Scientist: The target is a bacterial response regulator with this sequence: MKILIVEDEKISQKKMEIILSKYGCCYAIANGAIALSMFQKAWNERSPFDIITLDITLHEMPGTEVLLKIREIEDELKIPSPLRAKIIMVTSHTDRDNINAAITAGANDYLVKPFSEATIVKCLKKLYIKHIQEAFPEQP

The starting design is a 68-residue minibinder: QKPRIREGVTKEDRKEIKRRQKILKIMAKKILKLLEEAKTKEEKEKIFDKIDEYERMRRELYFLKYDP

Predicted starting complex, target first:
């Protein structure tokens, strides 16, 4: 798996990278605009990111804006839903308005800080069960 | 709004696409069963190795068929 970690707080970024490196190749970045550039470049190289962890609170560009722009790129490239990035929003709050807005904007799930390997693995498991079931809905 | 089909897709390419689609379906069924049954962290980690292979094959199949 190719994983993009977008987090500007260094301790949280490193913790996420250490945990997720067990499950895939991680690329960590603090800046939302650079993350968008990396996302587009990965598609241009035919090696797109499978999973993106995206902090809602980033310096300069909010994580929700990064989310919207990622989905716009995928729309422009006409990427079908099963091949789109699986985006997990990372938040310090359980504010339901922010969470609902992120899901409406196209996030696949969310993760509340402080996170652990257990909470991340549970999130990944739920995400992939849903993802695979959507790709093959007529399973007996 | 489907992606543009890649130019130069041959009859042999279409056979390979169908073969890989069949393999992916078998892998998906196996992965779903393993995800339901896994109890330990080590079991879950090994399943993500299989998910990695599945996702890689699915991306390769996409680029055999389409050109975004």
């Amino acid at each position: 798996m190719k994983i993009l970690i977008v987090e500007d707080e260094k301790i949280s970024q490193k913790k996420m990278e250490i945990i997720l490196s067990k499950y895939g190749c991680c690329y960590a970045i603090a800046n939302g605009a650079i993350a968008l550039s990396m996302f587009q470049k990965a598609w241009n190289e035919r090696s797109p990111f499978d999973i993106i962890t995206l902090d809602i609170t980033l310096h300069e560009m909010p994580g929700t804006e990064v989310l919207l722009k990622i989905r716009e790129i995928e729309d422009e490239l006409k990427i079908p839903s099963p091949l789109r990035a699986k985006i997990i929003m990372v938040t310090s709050h359980t504010d339901r308005d922010n969470i609902n807005a992120a899901i409406t904007a196209g996030a696949n799930d969310y993760l509340v800080k402080p996170f652990s390997e257990a909470t991340i693995v549970k999130c990944l498991k739920k995400l992939y069960i849903k993802h695979i079931q959507e790709a093959f809905p007529e399973q007996p | 709004q489907k992606p543009r089909i890649r130019e130069g897709v041959t009859k042999e390419d279409r056979k390979e696409i169908k073969r890989r689609q069949k393999i992916l379906k078998i892998m998906a069924k196996k992965i779903l069963k393993l995800l339901e049954e896994a109890k330990t962290k080590e079991e879950k980690e090994k399943i993500f190795d299989k998910i990695d292979e599945y996702e890689r094959m699915r991306r390769e199949l996409y680029f055999l068929k389409y050109d975004p």

How does it sit on the target?

Colleague: The predictions don't settle on any one placement. All the structures and binding effects here are computed, and would need confirming by experiment.

Scientist: Let's call the best design so far the reference. I only have budget for candidates that improve binding. Does the binder substitution Ile51→Glu qualify?

Colleague: It doesn't; predicted binding goes down. This puts a charge in place of a hydrophobic side chain on the binder's second helix. Neither version has a dependable placement, so no contacts explain the drop. We keep Ile51.

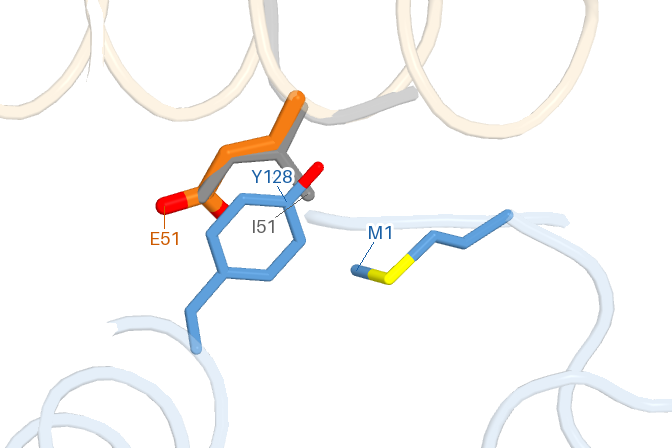
Ile51→Glu is shown near target Met1 and Tyr128, with the old side chain gray, the new one orange and target residues blue. Only one of the repeated predictions is pictured each time, with dashes for its possible hydrogen bonds; a bond that most other predictions lack is treated as absent in the text.

Scientist: How does Arg58→Met stack up against the reference?

Colleague: Far ahead in predicted binding, so it becomes the reference. The binder now takes a definite position, with Met58, on its second helix, resting against target Phe136. A flexible, uncharged side chain probably suits that aromatic surface better than arginine does.

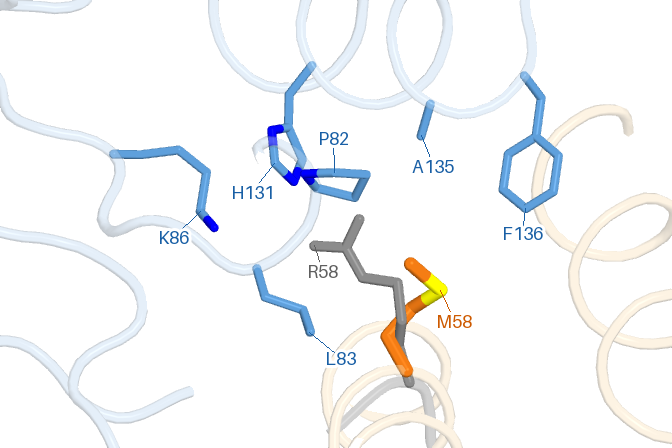
Arg58→Met is shown with target Pro82, Leu83, Lys86, His131, Ala135 and Phe136.

Scientist: Does Ile31→Ala strengthen binding?

Colleague: No, modelled binding gets much weaker. Ile31, on the binder's first helix, lies against target Ile132, and with alanine the binder has no reliable placement. A lone methyl group is presumably too short to maintain that hydrophobic contact, so Ile31 stays.

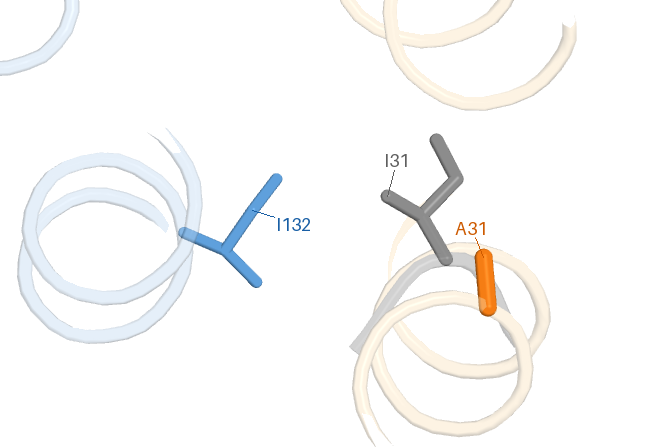
Ile31→Ala is shown beside target Ile132.

Scientist: Is binding enhanced by Lys41→Asn?

Colleague: No, it's predicted to be essentially unaltered. Lys41, on the binder's second helix, forms a salt bridge with target Glu117 but also sits near the positive charge of target Lys22. Asparagine gives up both and touches target Val121, while binder Asp52 comes close to the similarly charged target Asp50. The gains and losses may cancel, and the reference stands.

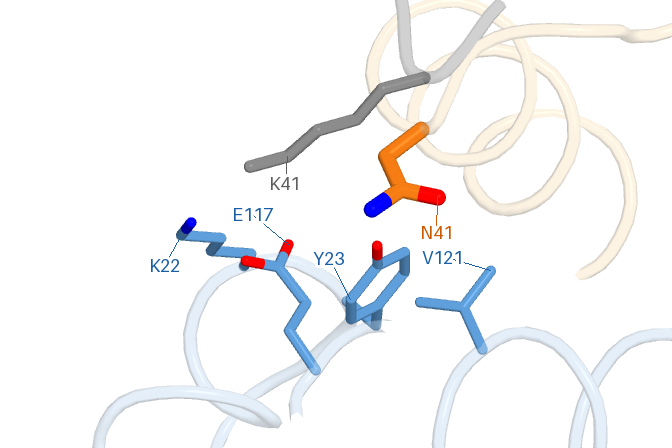
Lys41→Asn is shown with target Lys22, Tyr23, Glu117 and Val121.

Scientist: Is it true that Asp67→Glu would leave binding unaffected?

Colleague: Yes, essentially unaffected in the predictions. Asp67, in the binder's tail, makes a salt bridge with target Arg46, whereas glutamate finds no lasting partner. That suggests the bridge contributes little. We keep the aspartate.

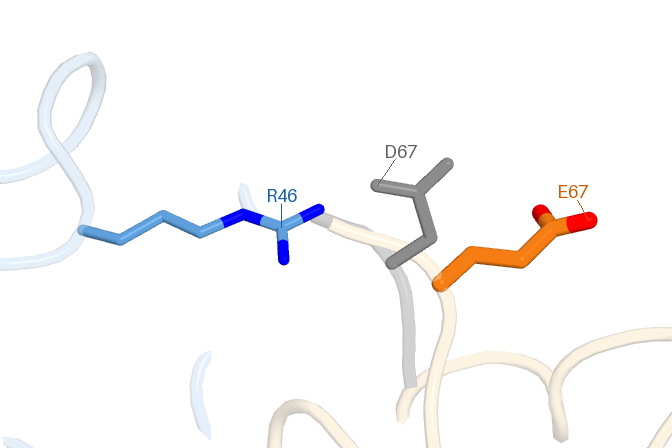
Asp67→Glu is shown beside target Arg46.

Scientist: True or false: Glu55→Ile would cost the binder some binding.

Colleague: False; computed binding is retained, though the substitution isn't adopted. On the binder's second helix, Glu55 forms a salt bridge with target Lys86 and a hydrogen bond with target Tyr128, but lies near the negative target Asp50. Isoleucine instead makes nonpolar contact with target Met1 and Tyr128. Other contacts shift too: binder Tyr54 gains a hydrogen bond to target His131, while binder Phe48 leaves target Tyr128. It looks like an even trade.

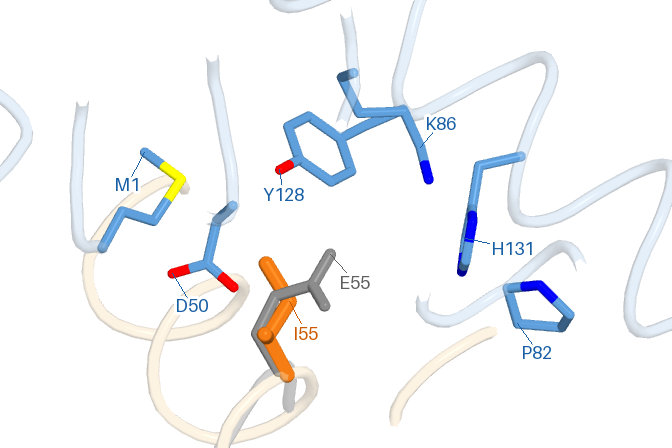
Glu55→Ile is shown with target Met1, Asp50, Lys86, Tyr128 and His131.

Scientist: Does Met58→Leu earn a place in my budget?

Colleague: It doesn't; expected binding falls. Binder Met58 reaches target Phe136, whereas leucine settles against target Pro82 and Leu83. Both are hydrophobic, so methionine's longer, unbranched shape may be what matters. Met58 stays.

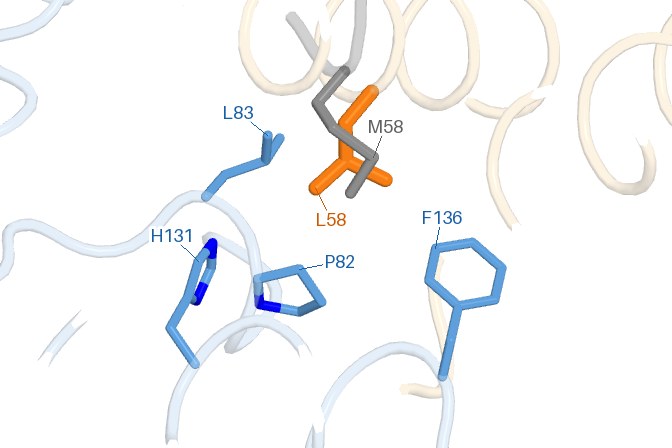
Met58→Leu is shown with target Pro82, Leu83, His131 and Phe136.

Scientist: How does Leu35→Lys compare with the reference?

Colleague: It's predicted to fall behind, so we keep leucine. Leu35, on the binder's first helix, touches target Ile129 and makes a backbone hydrogen bond to target Lys125. Lysine keeps the first contact but loses the bond, and its charge may be unwelcome near Lys125. Binder Phe48 also shifts from target Tyr128 to Lys125, and binder Glu45 leaves target Tyr23.

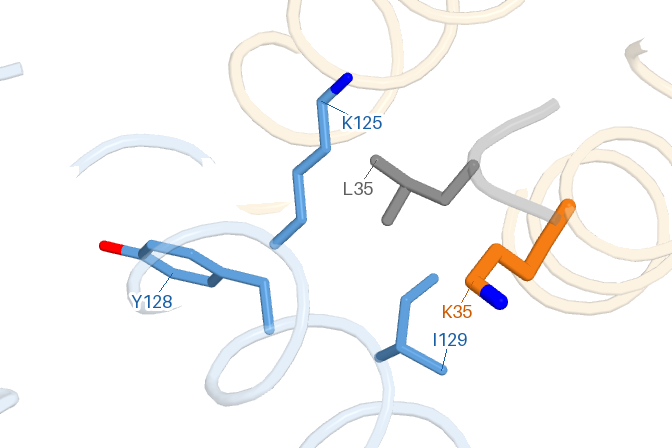
Leu35→Lys is shown with target Lys125, Tyr128 and Ile129.

Scientist: Does Ile51→Val make binding stronger?

Colleague: No, predicted binding gets weaker, and isoleucine stays. Both side chains meet target Tyr128, but valine is a carbon smaller and probably covers the ring less well. Binder Asp52 also ends up near target Asp50, which could add repulsion.

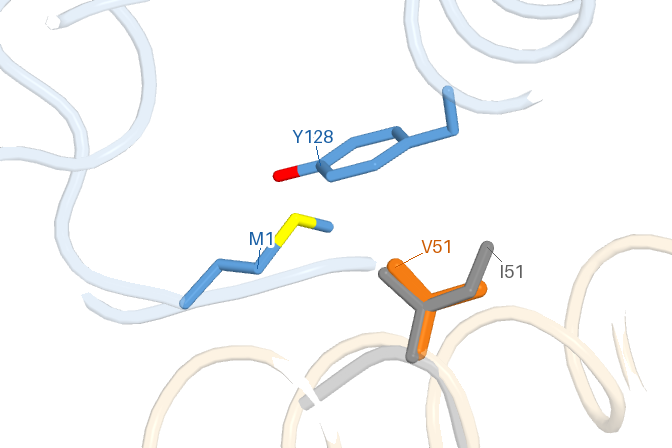
Ile51→Val is shown with target Met1 and Tyr128.

Scientist: Does the Phe63→Leu candidate show enhanced binding?

Colleague: No, it's greatly diminished in the predictions. Phe63, late in the binder's second helix, lies against target Trp43 and Arg46. With leucine, the binder's whole placement becomes uncertain. A flat aromatic ring pairs well with tryptophan and arginine, and leucine apparently can't stand in for it. We keep Phe63.

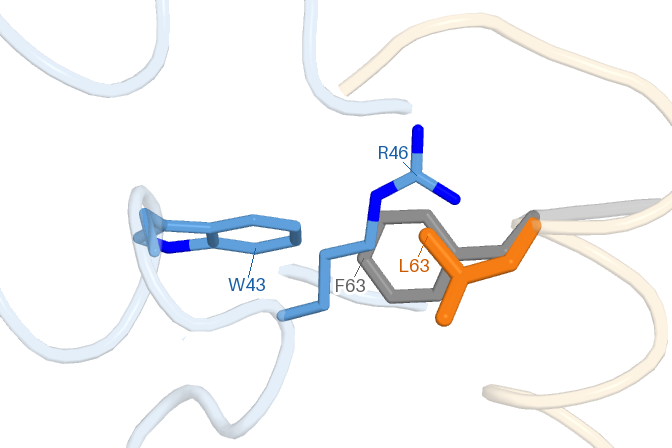
Phe63→Leu is shown near target Trp43 and Arg46, with the candidate overlaid on the reference's pose.

Scientist: Would Ala28→Gln leave binding as it is?

Colleague: No, computed binding would drop sharply. Ala28, on the binder's first helix, sits against target Phe136, and glutamine leaves the binder without a settled position. There is probably too little room for a longer, polar side chain, so alanine stays.

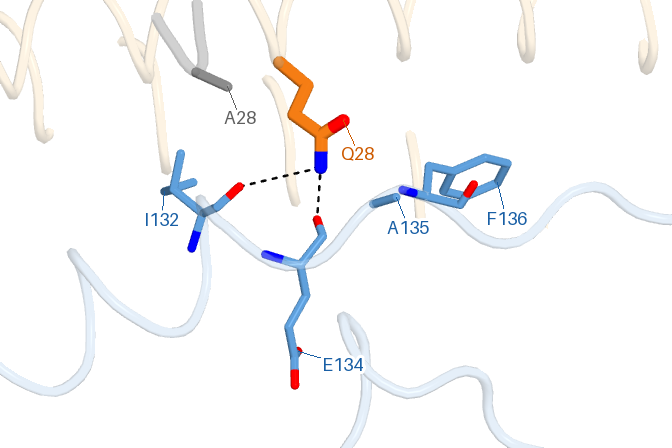
Ala28→Gln is shown with target Ile132, Glu134, Ala135 and Phe136.

Scientist: True or false: Lys44→Leu would lose some binding.

Colleague: False; it gains a great deal of predicted binding and becomes the reference. Lys44, on the binder's second helix, touches only target Val121. Leucine keeps that contact and adds target Tyr23 and Lys125, likely filling a hydrophobic patch without bringing a positive charge near Lys125. Binder Leu35 also gains contact with target Tyr128, binder Glu45 meets target Lys22, and binder Ala38 makes a backbone hydrogen bond to target Lys125.

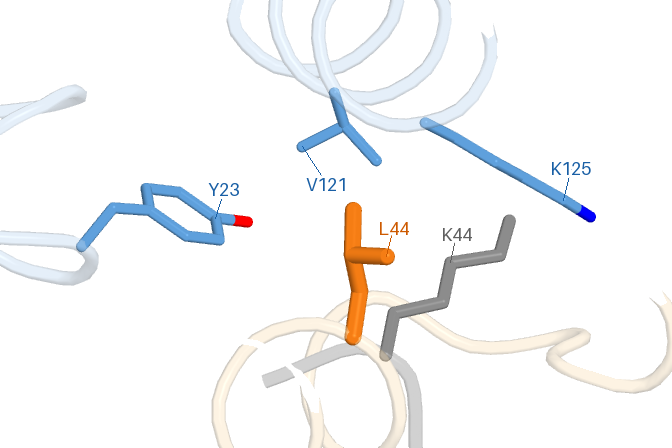
Lys44→Leu is shown with target Tyr23, Val121 and Lys125.

Scientist: If I'm paying only for improvements, does Phe48→Leu qualify?

Colleague: It doesn't; modelled binding goes down steeply. Phe48, on the binder's second helix, nestles among target Met1, Tyr23, Leu124 and Tyr128. Leucine no longer reaches Leu124, while binder Glu45 loses target Lys22 and binder Ile51 loses target Met1. The pocket seems to need the larger ring, which we keep.

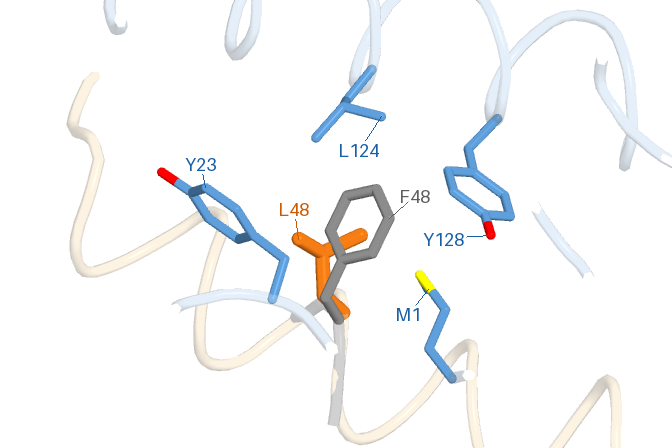
Phe48→Leu is shown with target Met1, Tyr23, Leu124 and Tyr128.

Scientist: How does Glu36→Leu/Lys41→Ala/Glu55→Met stack up?

Colleague: Ahead in predicted binding, and all three go into the reference. On the binder's first helix, Glu36 only grazes the target, whereas Leu36 rests on target Ile129. Binder Ala41 makes just light contact, shedding both the salt bridge to target Glu117 and the like-charge encounter with target Lys22. Binder Met55 lies against target His131, where glutamate makes a hydrogen bond; it gives up the bridge to target Lys86 but removes a negative charge near target Asp50. Binder Tyr54 now hydrogen-bonds to that histidine.

Trading mixed charge interactions for nonpolar contact may help, but no single substitution can take the credit. Removing the charge at 41 or 55 alone, in the earlier candidates, leaves predicted binding level.

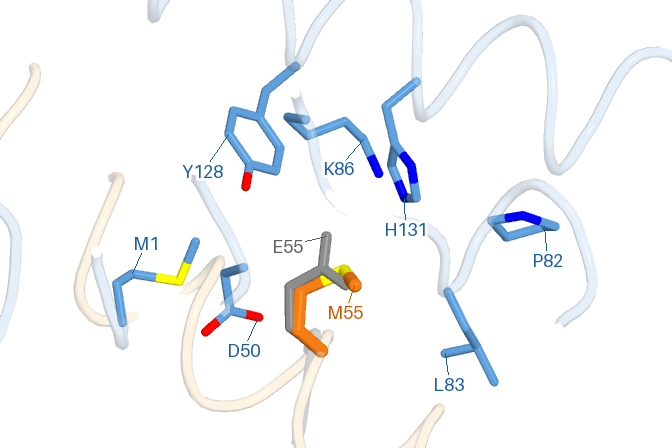
Glu55→Met is shown with target Met1, Asp50, Lys86, Tyr128 and His131.

Scientist: Does Glu60→Asp strengthen binding?

Colleague: No, expected binding stays about the same, and the reference is unchanged. Neither side chain at this spot on the binder's second helix keeps contact with the target, which probably explains it. Elsewhere, binder Leu32 picks up target Gln133 and binder Met58 loses target Leu83.

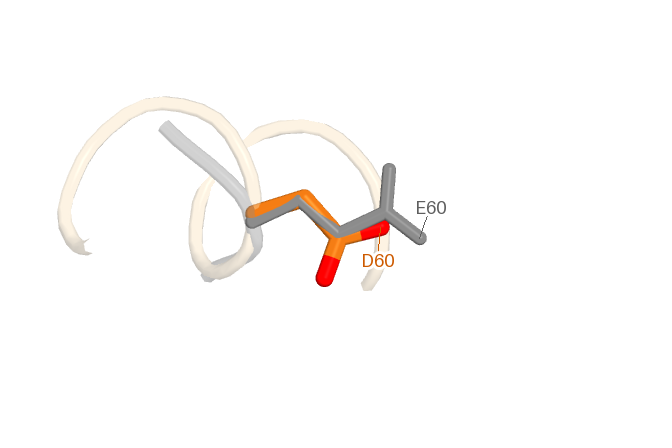
Glu60→Asp is shown with no target residue near enough to draw.

Scientist: Is binding enhanced by Pro68→Ile?

Colleague: Yes, it's predicted to be enhanced, and we carry it forward. Proline at the binder's C-terminus only brushes target Arg46. Isoleucine makes a backbone hydrogen bond to that arginine and leans on target Pro80, perhaps because losing proline's ring frees the tail to adjust. Binder Pro3, Met58 and Arg59 also gain contacts with target Pro80, Phe136 and Leu83, respectively.

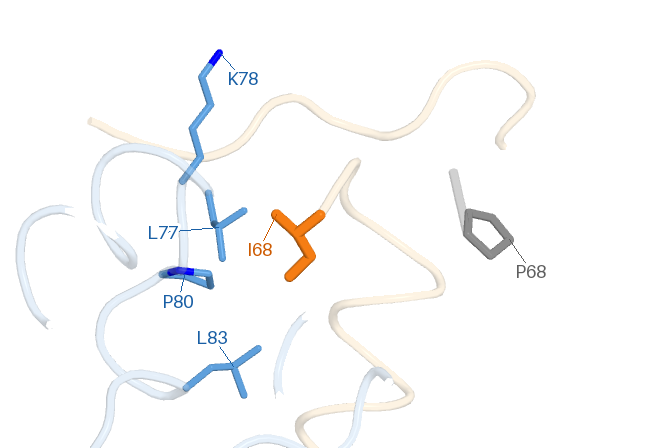
Pro68→Ile is shown near target Leu77, Lys78, Pro80 and Leu83, with the earlier binder overlaid on the candidate's pose.

Scientist: Which design comes out best overall?

Colleague: The one carrying Glu36→Leu/Lys41→Ala/Lys44→Leu/Glu55→Met/Arg58→Met/Pro68→Ile. Its predicted binding is far better than the starting design's, and its interface is modelled with confidence.

Its sequence is: QKPRIREGVTKEDRKEIKRRQKILKIMAKKILKLLLEAKTAEELEKIFDKIDEYMRMMRELYFLKYDI

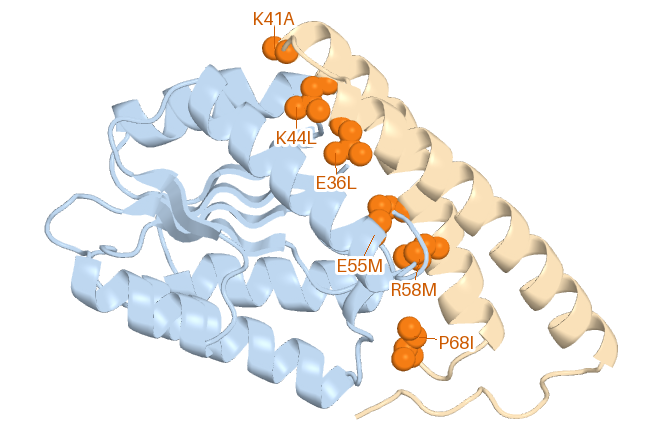
The final complex is shown with the target pale blue, the binder pale orange and side chains that differ from the start as orange spheres.

Scientist: So what does this target want from a binder?

Colleague: The predictions favor a hydrophobic face with closely fitted shapes. On the binder's second helix, that means leucine at 44 against target Tyr23 and Val121, phenylalanine at 48 reaching target Leu124, and isoleucine at 51 against target Tyr128. Further along, they favor methionine at 58 by target Phe136 and phenylalanine at 63 against target Trp43 and Arg46.

On the first helix, they favor a small alanine at 28, with isoleucine at 31 and leucine at 35 covering target Ile132 and Ile129. Binder Leu36, Ala41 and Met55 are supported only as a group. In the tail, isoleucine at 68 is preferred to proline.

Scientist: And what should I avoid?

Colleague: The predictions argue against swapping either binder phenylalanine or Met58 for leucine, shortening 31 or 51, putting a larger polar residue at 28, or introducing lysine at 35 or glutamate at 51. Exchanging one acid for another at 60 or 67 changes little. The salt bridges at 41, 55 and 67 appear dispensable, so nonpolar fit looks like the better place to spend effort.